The surface this binder covers is mostly helical, a patch of nonpolar side chains bordered by polar and charged ones, with a short loop at one edge. It belongs to the aerobic respiration control sensor protein ArcB from Pirellula sp. SH-Sr6A, and the sequence here may be just one domain of that protein.

Target: MLHNAMPSTTSHPVFHDSEDRTAINLDILSKHCQGNMAFSLALMQELENSAENHLETIRSHAEFQNLSGVGEAAHSLKGAAAILGAEHLAELAERIESGSAEGNRDRIKILIQELDVELSRCLEQILQIRTNGQVSPSGPQ

Starting binder, a 67-residue minibinder: MSEEEQERIAQLGGRLFRAFVNGNDEELEELAEEIEERTKNHPKLYIAYVALKDLIEEEKKKDEEKQ

A model of the two together, with the target as the first chain:
């Protein structure tokens, strides 16, 4: 049987680690855009349009052992994530950048997998916002 | 100003953000000039644009400080 395609609802965020927070902190994004919804949506759309390319660029550089390329691509993603309020995505990008500077290829490979998961969380949230018109920072409704 | 024009200006803001992400300083400058011209008579949009521009400049400063 196919899974239900409806997004699941989350009742409450809790004071646990980063796993319990939304991928994009909508309070940060709203503040960065001075409460302008059209700008907030445009920024989210730009991440949505570029996410696969960001990931593939990092993967390609890592595959070809181009550590400076990994670092540059991760640095670029970190800046984008920070402006968008994607705190965990920015943290993962920073750790990939650090790993490239240290030459730690095994750690980079692991972090790229985590980056993929977190990018997917960001994209799912953006899709939910586009279909429901929600920009609320407190999670579901 | 029409909702369509507001949306077009917001999309230019998105492209400004993309130019920053791609490190395309030339495109960044060109887009900033266009957005400023389109928003100069629309205070609400101008304020949003300036806030985004300031954030981009702040992030660029962090990049320079890592050196």
């Amino acid at each position: 049987m196919l899974h239900n395609a409806m997004p699941s609802t989350t009742s409450h965020p809790v004071f646990h680690d980063s796993e319990d927070r939304t991928a994009i902190n909508l309070d940060i994004l709203s503040k960065h855009c001075q409460g302008n919804m059209a700008f907030s949506l445009a920024l989210m759309q730009e991440l949505e349009n570029s996410a696969e390319n960001h990931l593939e660029t990092i993967r390609s550089h890592a595959e070809f052992q181009n550590l400076s390329g990994v670092g540059e691509a991760a640095h670029s993603l970190k800046g984008a994530a920070a402006i968008l309020g994607a705190e965990h995505l920015a943290e993962l990008a920073e750790r990939i950048e650090s790993g490239s500077a240290e030459g730690n290829r095994d750690r980079i490979k692991i972090l790229i997998q985590e980056l993929d998961v977190e990018l997917s969380r960001c994209l799912e949230q953006i899709l939910q916002i586009r279909t429901n018109g929600q920009v609320s920072p407190s999670g579901p409704q | 100003m029409s909702e369509e024009e507001q949306e077009r200006i917001a999309q230019l803001g998105g492209r400004l953000f993309r130019a920053f992400v791609n490190g395309n300083d030339e495109e960044l400058e060109e887009l900033a000039e266009e957005i400023e011209e389109r928003t100069k008579n629309h205070p609400k949009l101008y304020i949003a644009y300036v806030a985004l521009k300031d954030l981009i400049e702040e992030e660029k400063k962090k990049d320079e400080e890592k050196q």

Every structure here is computed, and every verdict on binding comes from those models rather than from measurement.

The binder meets the target through its first and third helices. Substitutions are always in the binder, and each variant is built on and compared with the running best, initially the starting design.

What are Arg18 to Asn, Leu55 to Arg and Ile56 to Tyr together likely to do to binding?

Prediction: Likely diminish it greatly. Arg18 forms a salt bridge with target Glu46, Leu55 rests against target His32, and Ile56 grazes target Ile83. The variant has no reliable modelled placement. Losing the charge pair could matter, but so could either bulkier replacement.

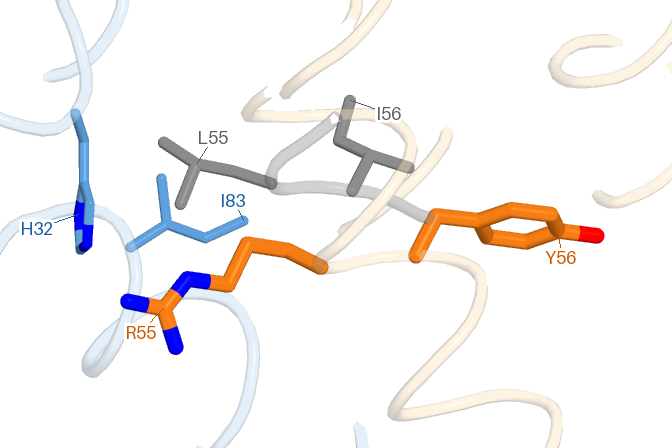
Leu55 to Arg and Ile56 to Tyr are shown near target His32 and Ile83, with old side chains gray, new ones orange and target residues blue. Dashes in these pictures mark polar contacts in a single prediction; the description keeps to bonds found in a majority of the models.

How does binding shift, if at all, with Gly23 to Glu?

Prediction: It shifts downward. This loop glycine makes no lasting target contact, whereas glutamate hydrogen-bonds to target Ser76. The new bond does not explain the decline. Perhaps the loop needs glycine's backbone freedom.

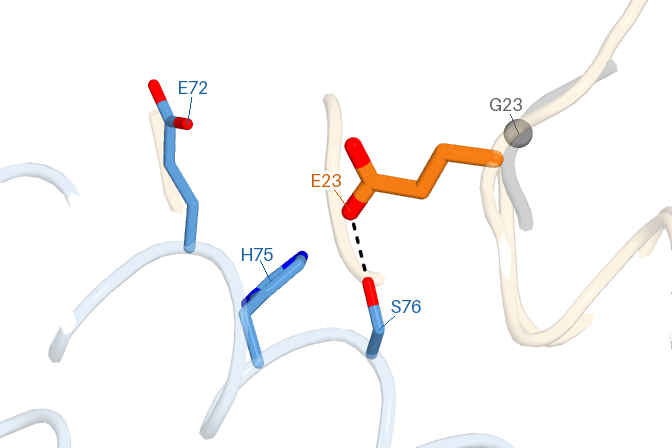
Gly23 to Glu is shown with target Glu72, His75 and Ser76.

Is Phe17 to Met tolerated without loss of affinity?

Prediction: Yes, and affinity even improves. In the first helix, Phe17 lies against target Leu43, Glu46, Ala80 and Ile83. Methionine keeps these except Ala80, while binder Val21 gains packing on target Ser76 and binder Glu59 leaves target Ile83. A flexible nonpolar chain may settle more easily in this setting. Met17 enters the running best.

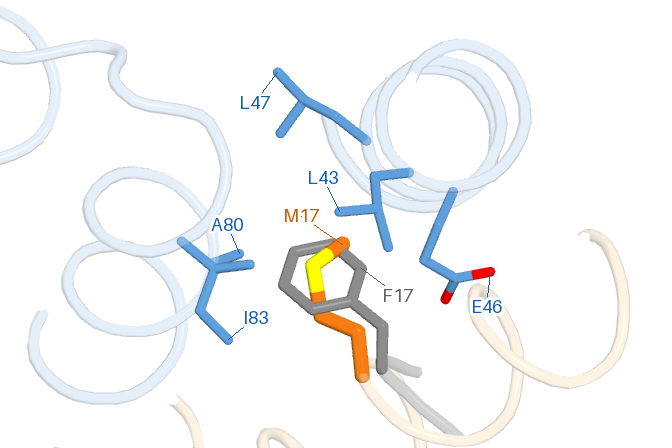
Phe17 to Met is shown among target Leu43, Glu46, Ala80 and Ile83.

Would Gln6 to Tyr, Arg18 to His and Leu52 to Thr be a step backward?

Prediction: Yes, binding worsens sharply. Gln6 only brushes target Ala38, but Arg18 leans on target Glu46, and Leu52 on target Phe39 and Leu43. No convincing complex emerges. Shortening those two supporting side chains is a plausible cause, though none of the substitutions is tested alone.

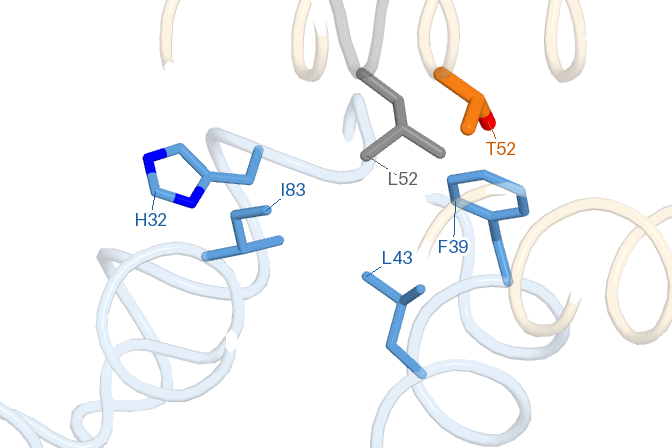
Leu52 to Thr is shown near target Phe39 and Leu43.

What is the likely effect of Ile47 to Arg, Ala48 to Ser and Ile56 to Leu?

Prediction: Likely much weaker binding. Arginine largely gives up Ile47's packing against target Gln34. Ser48 keeps alanine's contact with target Phe39, loses target Asn36 and hydrogen-bonds to the backbone of target Cys33. Position 56 still just skims target Ile83. Trading packing for polarity on the third helix seems a poor exchange.

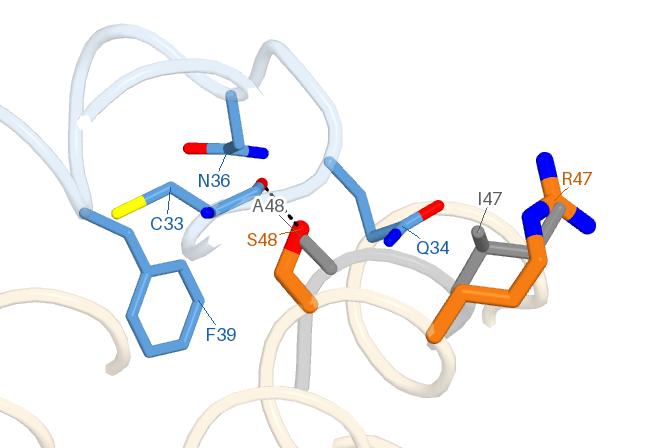
Ala48 to Ser and Ile47 to Arg are shown with target Cys33, Gln34, Asn36 and Phe39.

Which way does binding move with Gly14 to Lys, Ala51 to Ser and Leu55 to Ala?

Prediction: It moves far downward. Gly14 sits lightly against target Ala42, Leu43 and Glu46, while lysine contacts Ala42 and hydrogen-bonds to Gln45. Ser51 adds a hydrogen bond to target Gln34 and packing on His32. Ala55 keeps target His32 but loses Ile83, and binder Leu52 leaves target Phe39. New contacts may not compensate for crowding at 14 or lost nonpolar cover.

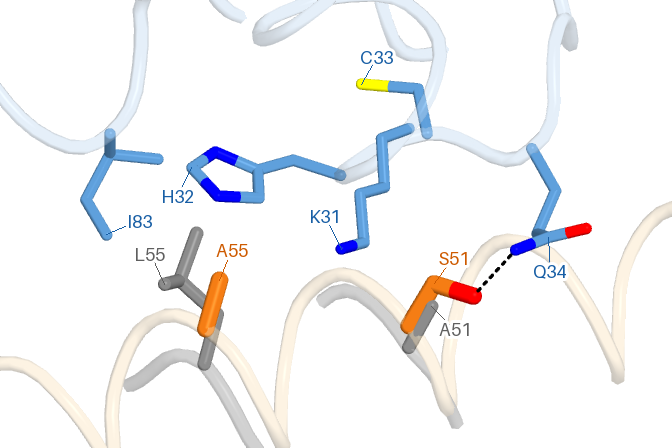
Ala51 to Ser and Leu55 to Ala are shown with target His32, Gln34 and Ile83.

Can the binder take Val21 to Leu without losing affinity?

Prediction: No, much affinity is lost. Val21, in the first helix, nestles against target Ser76 and Ala80. With leucine, the model cannot place the binder confidently. Both residues are nonpolar, so the likely trouble is shape: leucine reaches farther into a close fit.

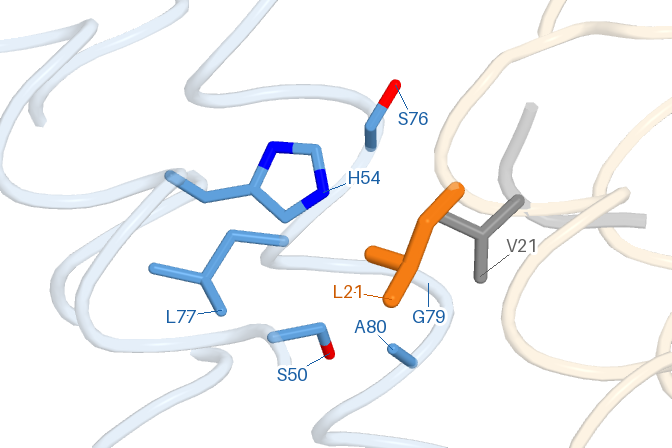
Val21 to Leu is shown near target His54, Ser76 and Ala80.

Would Ala10 to Arg set this binder back?

Prediction: Yes, severely. The methyl group of Ala10 tucks against target Ala38 and Phe39, and arginine leaves no dependable binding arrangement. A long, charged side chain probably cannot fit where the first helix approaches a nonpolar surface so closely.

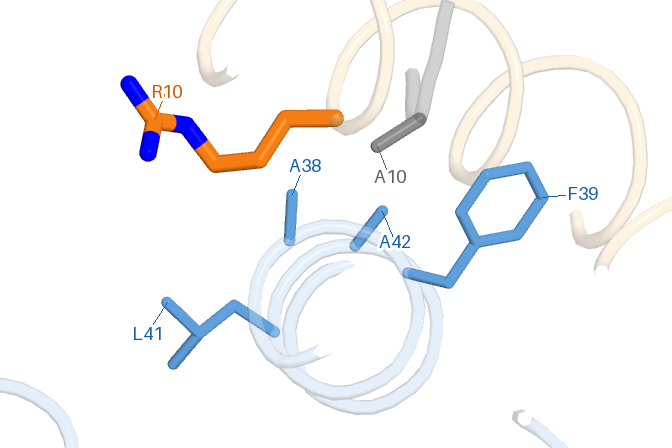
Ala10 to Arg, laid onto the earlier design's pose, is shown with target Ala38, Phe39 and Ala42.

What are Ala10 to Ser and Leu52 to Asn likely to do?

Prediction: Likely diminish binding greatly. Both original residues touch target Phe39, from different helices, and the variant's placement is uncertain. Serine is small, so bulk is a less likely problem here. Burying polar groups against an aromatic ring may be costly, though either substitution could be responsible.

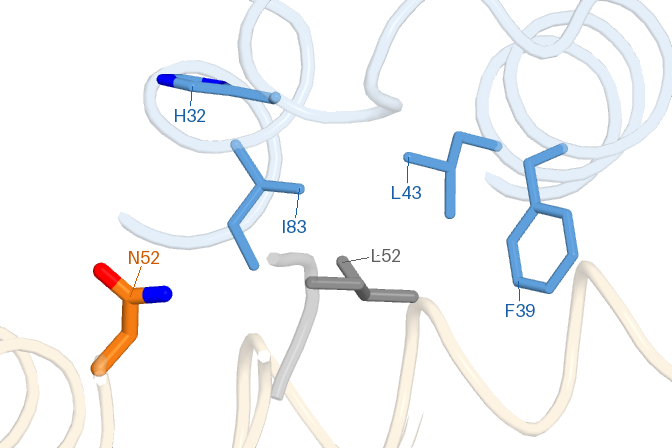
Leu52 to Asn, laid onto the earlier design's pose, is shown with target Phe39 and Leu43.

How does binding respond to Ala51 to Ser with Glu59 to Phe?

Prediction: It shifts upward. Ser51 retains alanine's contact with target Gln34 and hydrogen-bonds to the backbone of target His32. Glu59 hardly reaches target Ala82, whereas phenylalanine covers Ala82 and Ile83, a nonpolar patch that should suit a ring better than a charge. The gain comes despite binder Ile9 and Leu52 leaving target Phe39. Both substitutions join the running best and share the credit.

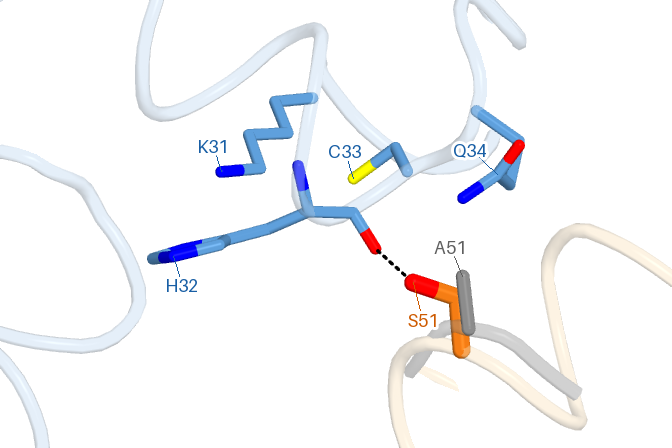
Ala51 to Ser is shown beside target Lys31, His32, Cys33 and Gln34.

Are Gln11 to Gly, Leu55 to Asp and Phe59 to Tyr tolerated without loss of affinity?

Prediction: No, affinity falls steeply. Glycine removes Gln11's hydrogen bond to target Gln45. Asp55 gains a salt bridge with target Lys31 and a hydrogen bond to His32, but abandons Ile83. Tyr59 preserves the ring's packing and bonds to the backbone of target Gly79. Binder Met17 also leaves target Leu43. The added polar bonds apparently cannot repay these losses.

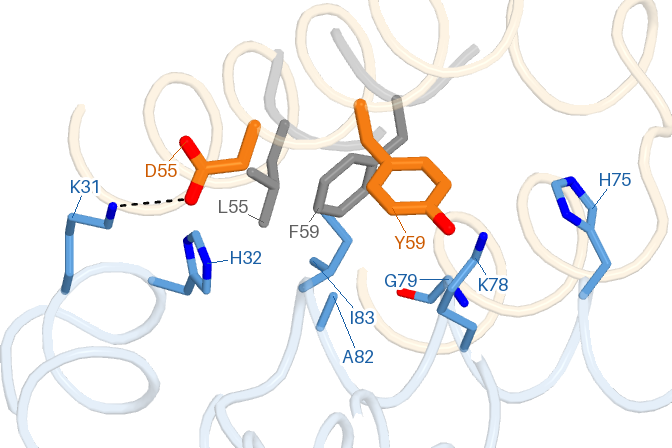
Phe59 to Tyr and Leu55 to Asp are shown with target Lys31, His32, Gly79 and Ile83.

Would Met17 to Phe, Leu55 to Val and Lys66 to Arg be a step backward?

Prediction: No, a step forward. The restored Phe17 adds target Ala80 and Leu84 to methionine's contacts, and Val55 holds target His32 and Ile83 as leucine does. Lys66 has no stable partner, but arginine lies along target His75, hydrogen-bonds to it and forms a salt bridge with target Glu97. Binder Leu52 also regains target Phe39.

All three are carried forward. Since methionine improves on phenylalanine in the starting design, either the preference at 17 depends on its surroundings or the other substitutions supply the gain.

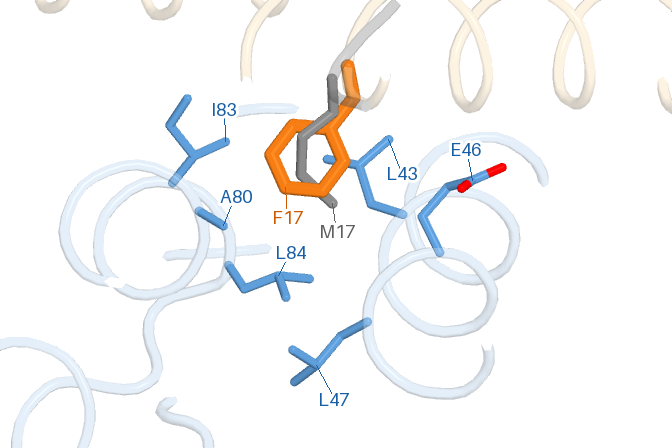
Met17 to Phe is shown among target Leu43, Ala80, Ile83 and Leu84.

What are Leu45 to Ala and Lys53 to Tyr likely to do to binding?

Prediction: Likely diminish it. Position 45 only grazes target Asn36 and Phe39 before and after, and position 53 never engages the target steadily. Farther away, binder Arg66 loses its packing on target His75 and approaches the like charge of target Lys78, so the cost may be indirect.

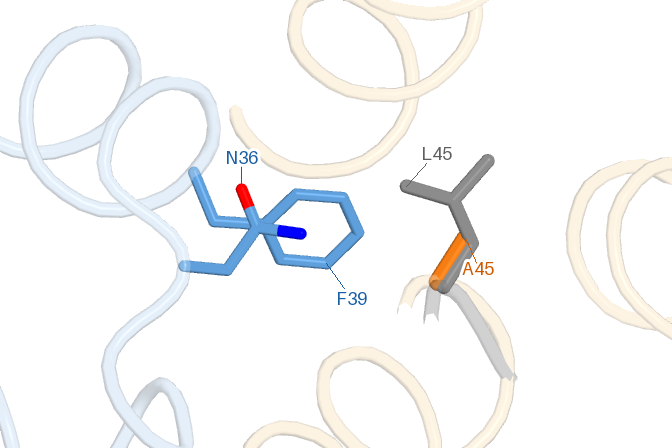
Leu45 to Ala is shown near target Asn36 and Phe39.

Does binding shift with Tyr49 to Phe?

Prediction: It hardly shifts. Either ring makes only glancing contact with target Phe39, suggesting that the hydroxyl contributes little. Binder Leu52 loses its contact with Phe39 without evident cost. The running best keeps Tyr49.

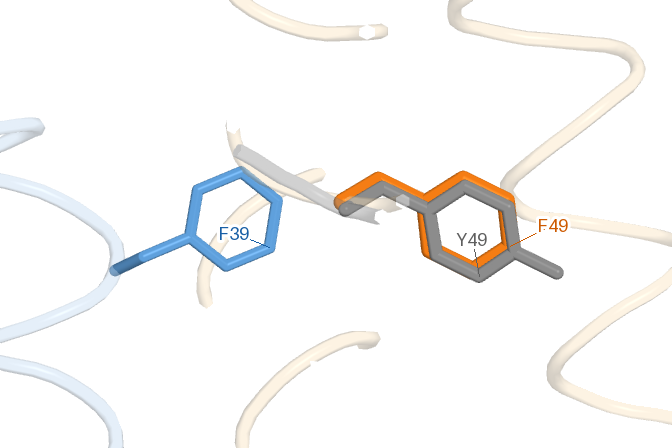
Tyr49 to Phe is shown beside target Phe39.

Is affinity preserved with Gly14 to Asn?

Prediction: No, the loss is large. Gly14 faces target Ala42, Leu43 and Glu46, and asparagine yields no trustworthy complex. Together with the earlier lysine variant, this suggests that glycine's value is in letting the two helices lie close.

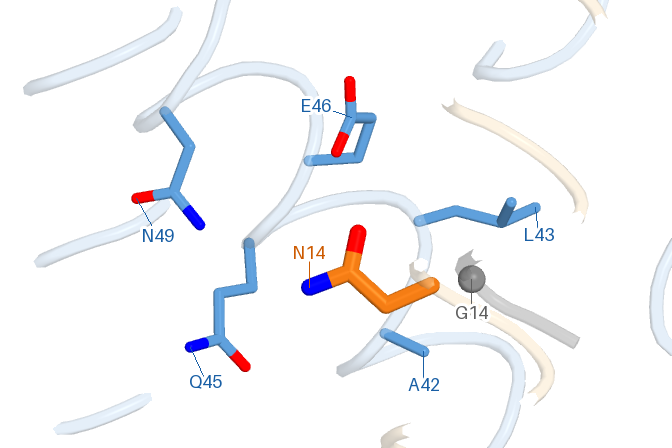
Gly14 to Asn is shown facing target Ala42, Leu43 and Glu46.

Would Gln11 to Ile and Leu52 to Ser be a step backward?

Prediction: Yes, a long one. Isoleucine cannot make Gln11's hydrogen bond to target Gln45, and serine is a small, polar substitute for Leu52 against target Phe39 and Leu43. The binder finds no clear seat, and the two effects cannot be separated.

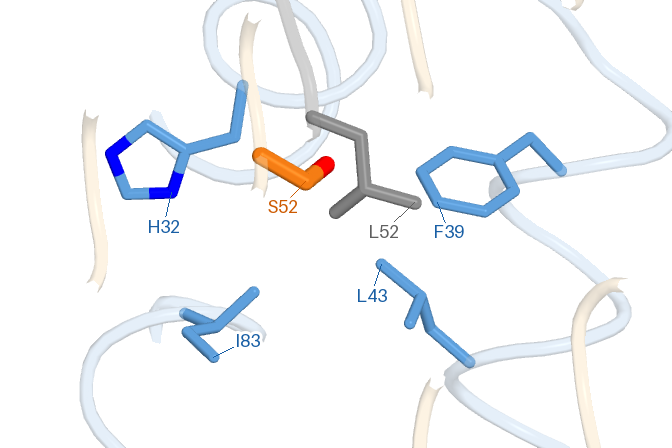
Leu52 to Ser is shown near target Phe39 and Leu43.

What is likely to come of His42 to Tyr, Leu45 to Ala and Tyr49 to Phe?

Prediction: Likely far weaker binding. Loop position 42 stays clear of the target, and position 45 remains marginal. Phe49 now presses on target Phe39 as binder Leu52 leaves it. These small changes do not account for such a drop, although Tyr49 to Phe alone is neutral, which casts suspicion on its companions.

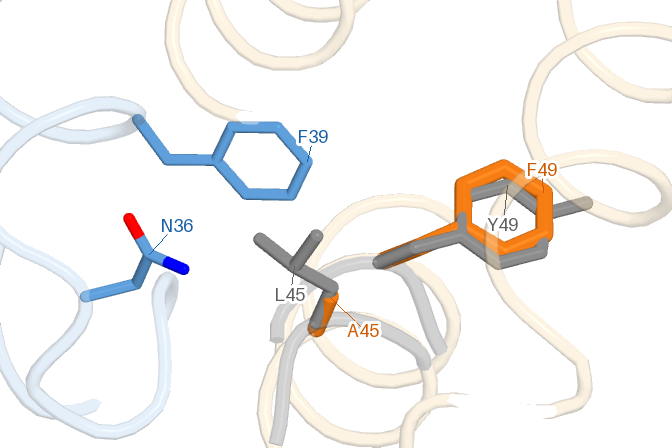
Leu45 to Ala and Tyr49 to Phe are shown with target Asn36 and Phe39.

How does binding shift, if at all, with Ser51 to Asn?

Prediction: It shifts steeply downward. Ser51 hydrogen-bonds to the backbone of target Lys31 and His32 and rests on target Gln34. Asparagine keeps all this and adds a hydrogen bond to Gln34, so the contacts alone give no explanation. The larger amide may fit awkwardly or be costly to strip of water.

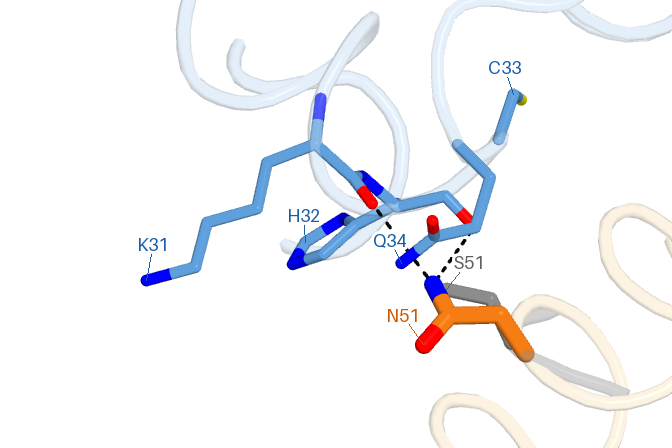
Ser51 to Asn is shown with target Lys31, His32 and Gln34.

Are Val21 to Leu, Tyr49 to Asp and Leu52 to Arg tolerated without loss of affinity?

Prediction: No, affinity drops heavily. Val21 sits against target Ala80, while Tyr49 and Leu52 border target Phe39. No reliable bound structure results. Leu21 is already damaging alone in an earlier background, and placing charges beside the aromatic ring may compound the problem.

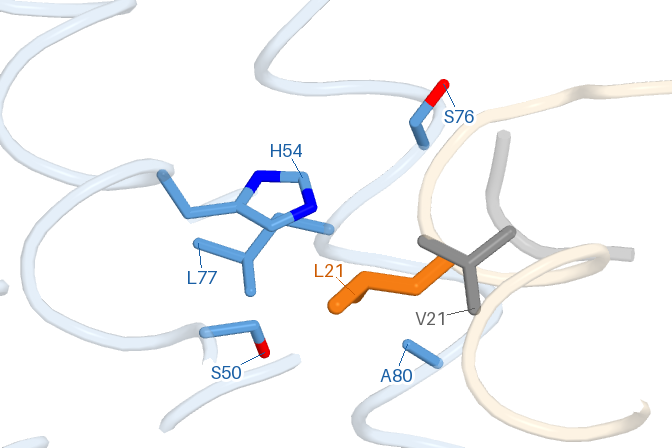
Val21 to Leu is shown near target Ser76, Leu77 and Ala80.

The best design overall is the running best that carries Ala51 to Ser, Leu55 to Val, Glu59 to Phe and Lys66 to Arg, with the original Phe17 restored. It is predicted to bind far better than the start, through a confidently modelled interface.

Final binder: MSEEEQERIAQLGGRLFRAFVNGNDEELEELAEEIEERTKNHPKLYIAYVSLKDVIEEFKKKDEERQ

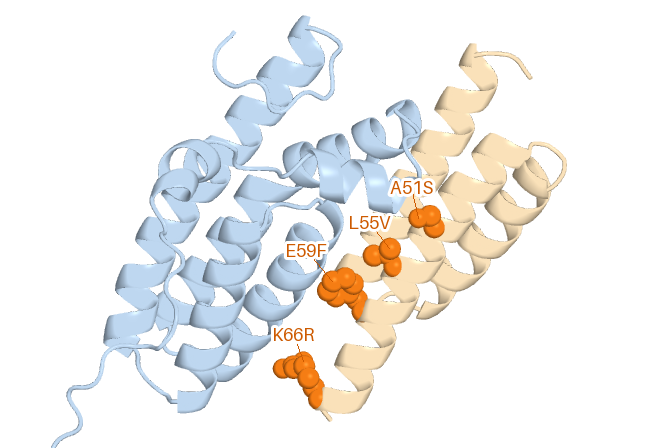
The final complex is shown with the target pale blue, the binder pale orange and the side chains that differ from the start as orange spheres.

So what does this target want? The predictions favor nonpolar cover over its Phe39, Leu43, Ala80, Ala82 and Ile83. The binder supplies it with Phe or Met at 17, Phe20, Leu52, Val or Leu at 55, and Phe59. Where the fit is close, they favor compact residues: Ala10, Gly14 and Val21 on the first helix, and Ser51 against the target backbone.

Around the rim, the favored design pairs binder Gln11 with target Gln45, Arg18 with target Glu46, Asp63 with target His75, and Arg66 with target His75 and Glu97, though none of these pairings is tested alone.

The predictions argue against enlarging positions 10, 14, 21 or 51 beyond those residues, and against glutamate at loop position 23. Every variant with a polar residue at 52 or a charged one at 55 also fares badly, always in company with other substitutions. An extra hydrogen bond is no guarantee of better predicted binding, and preserving the close nonpolar fit appears to matter more.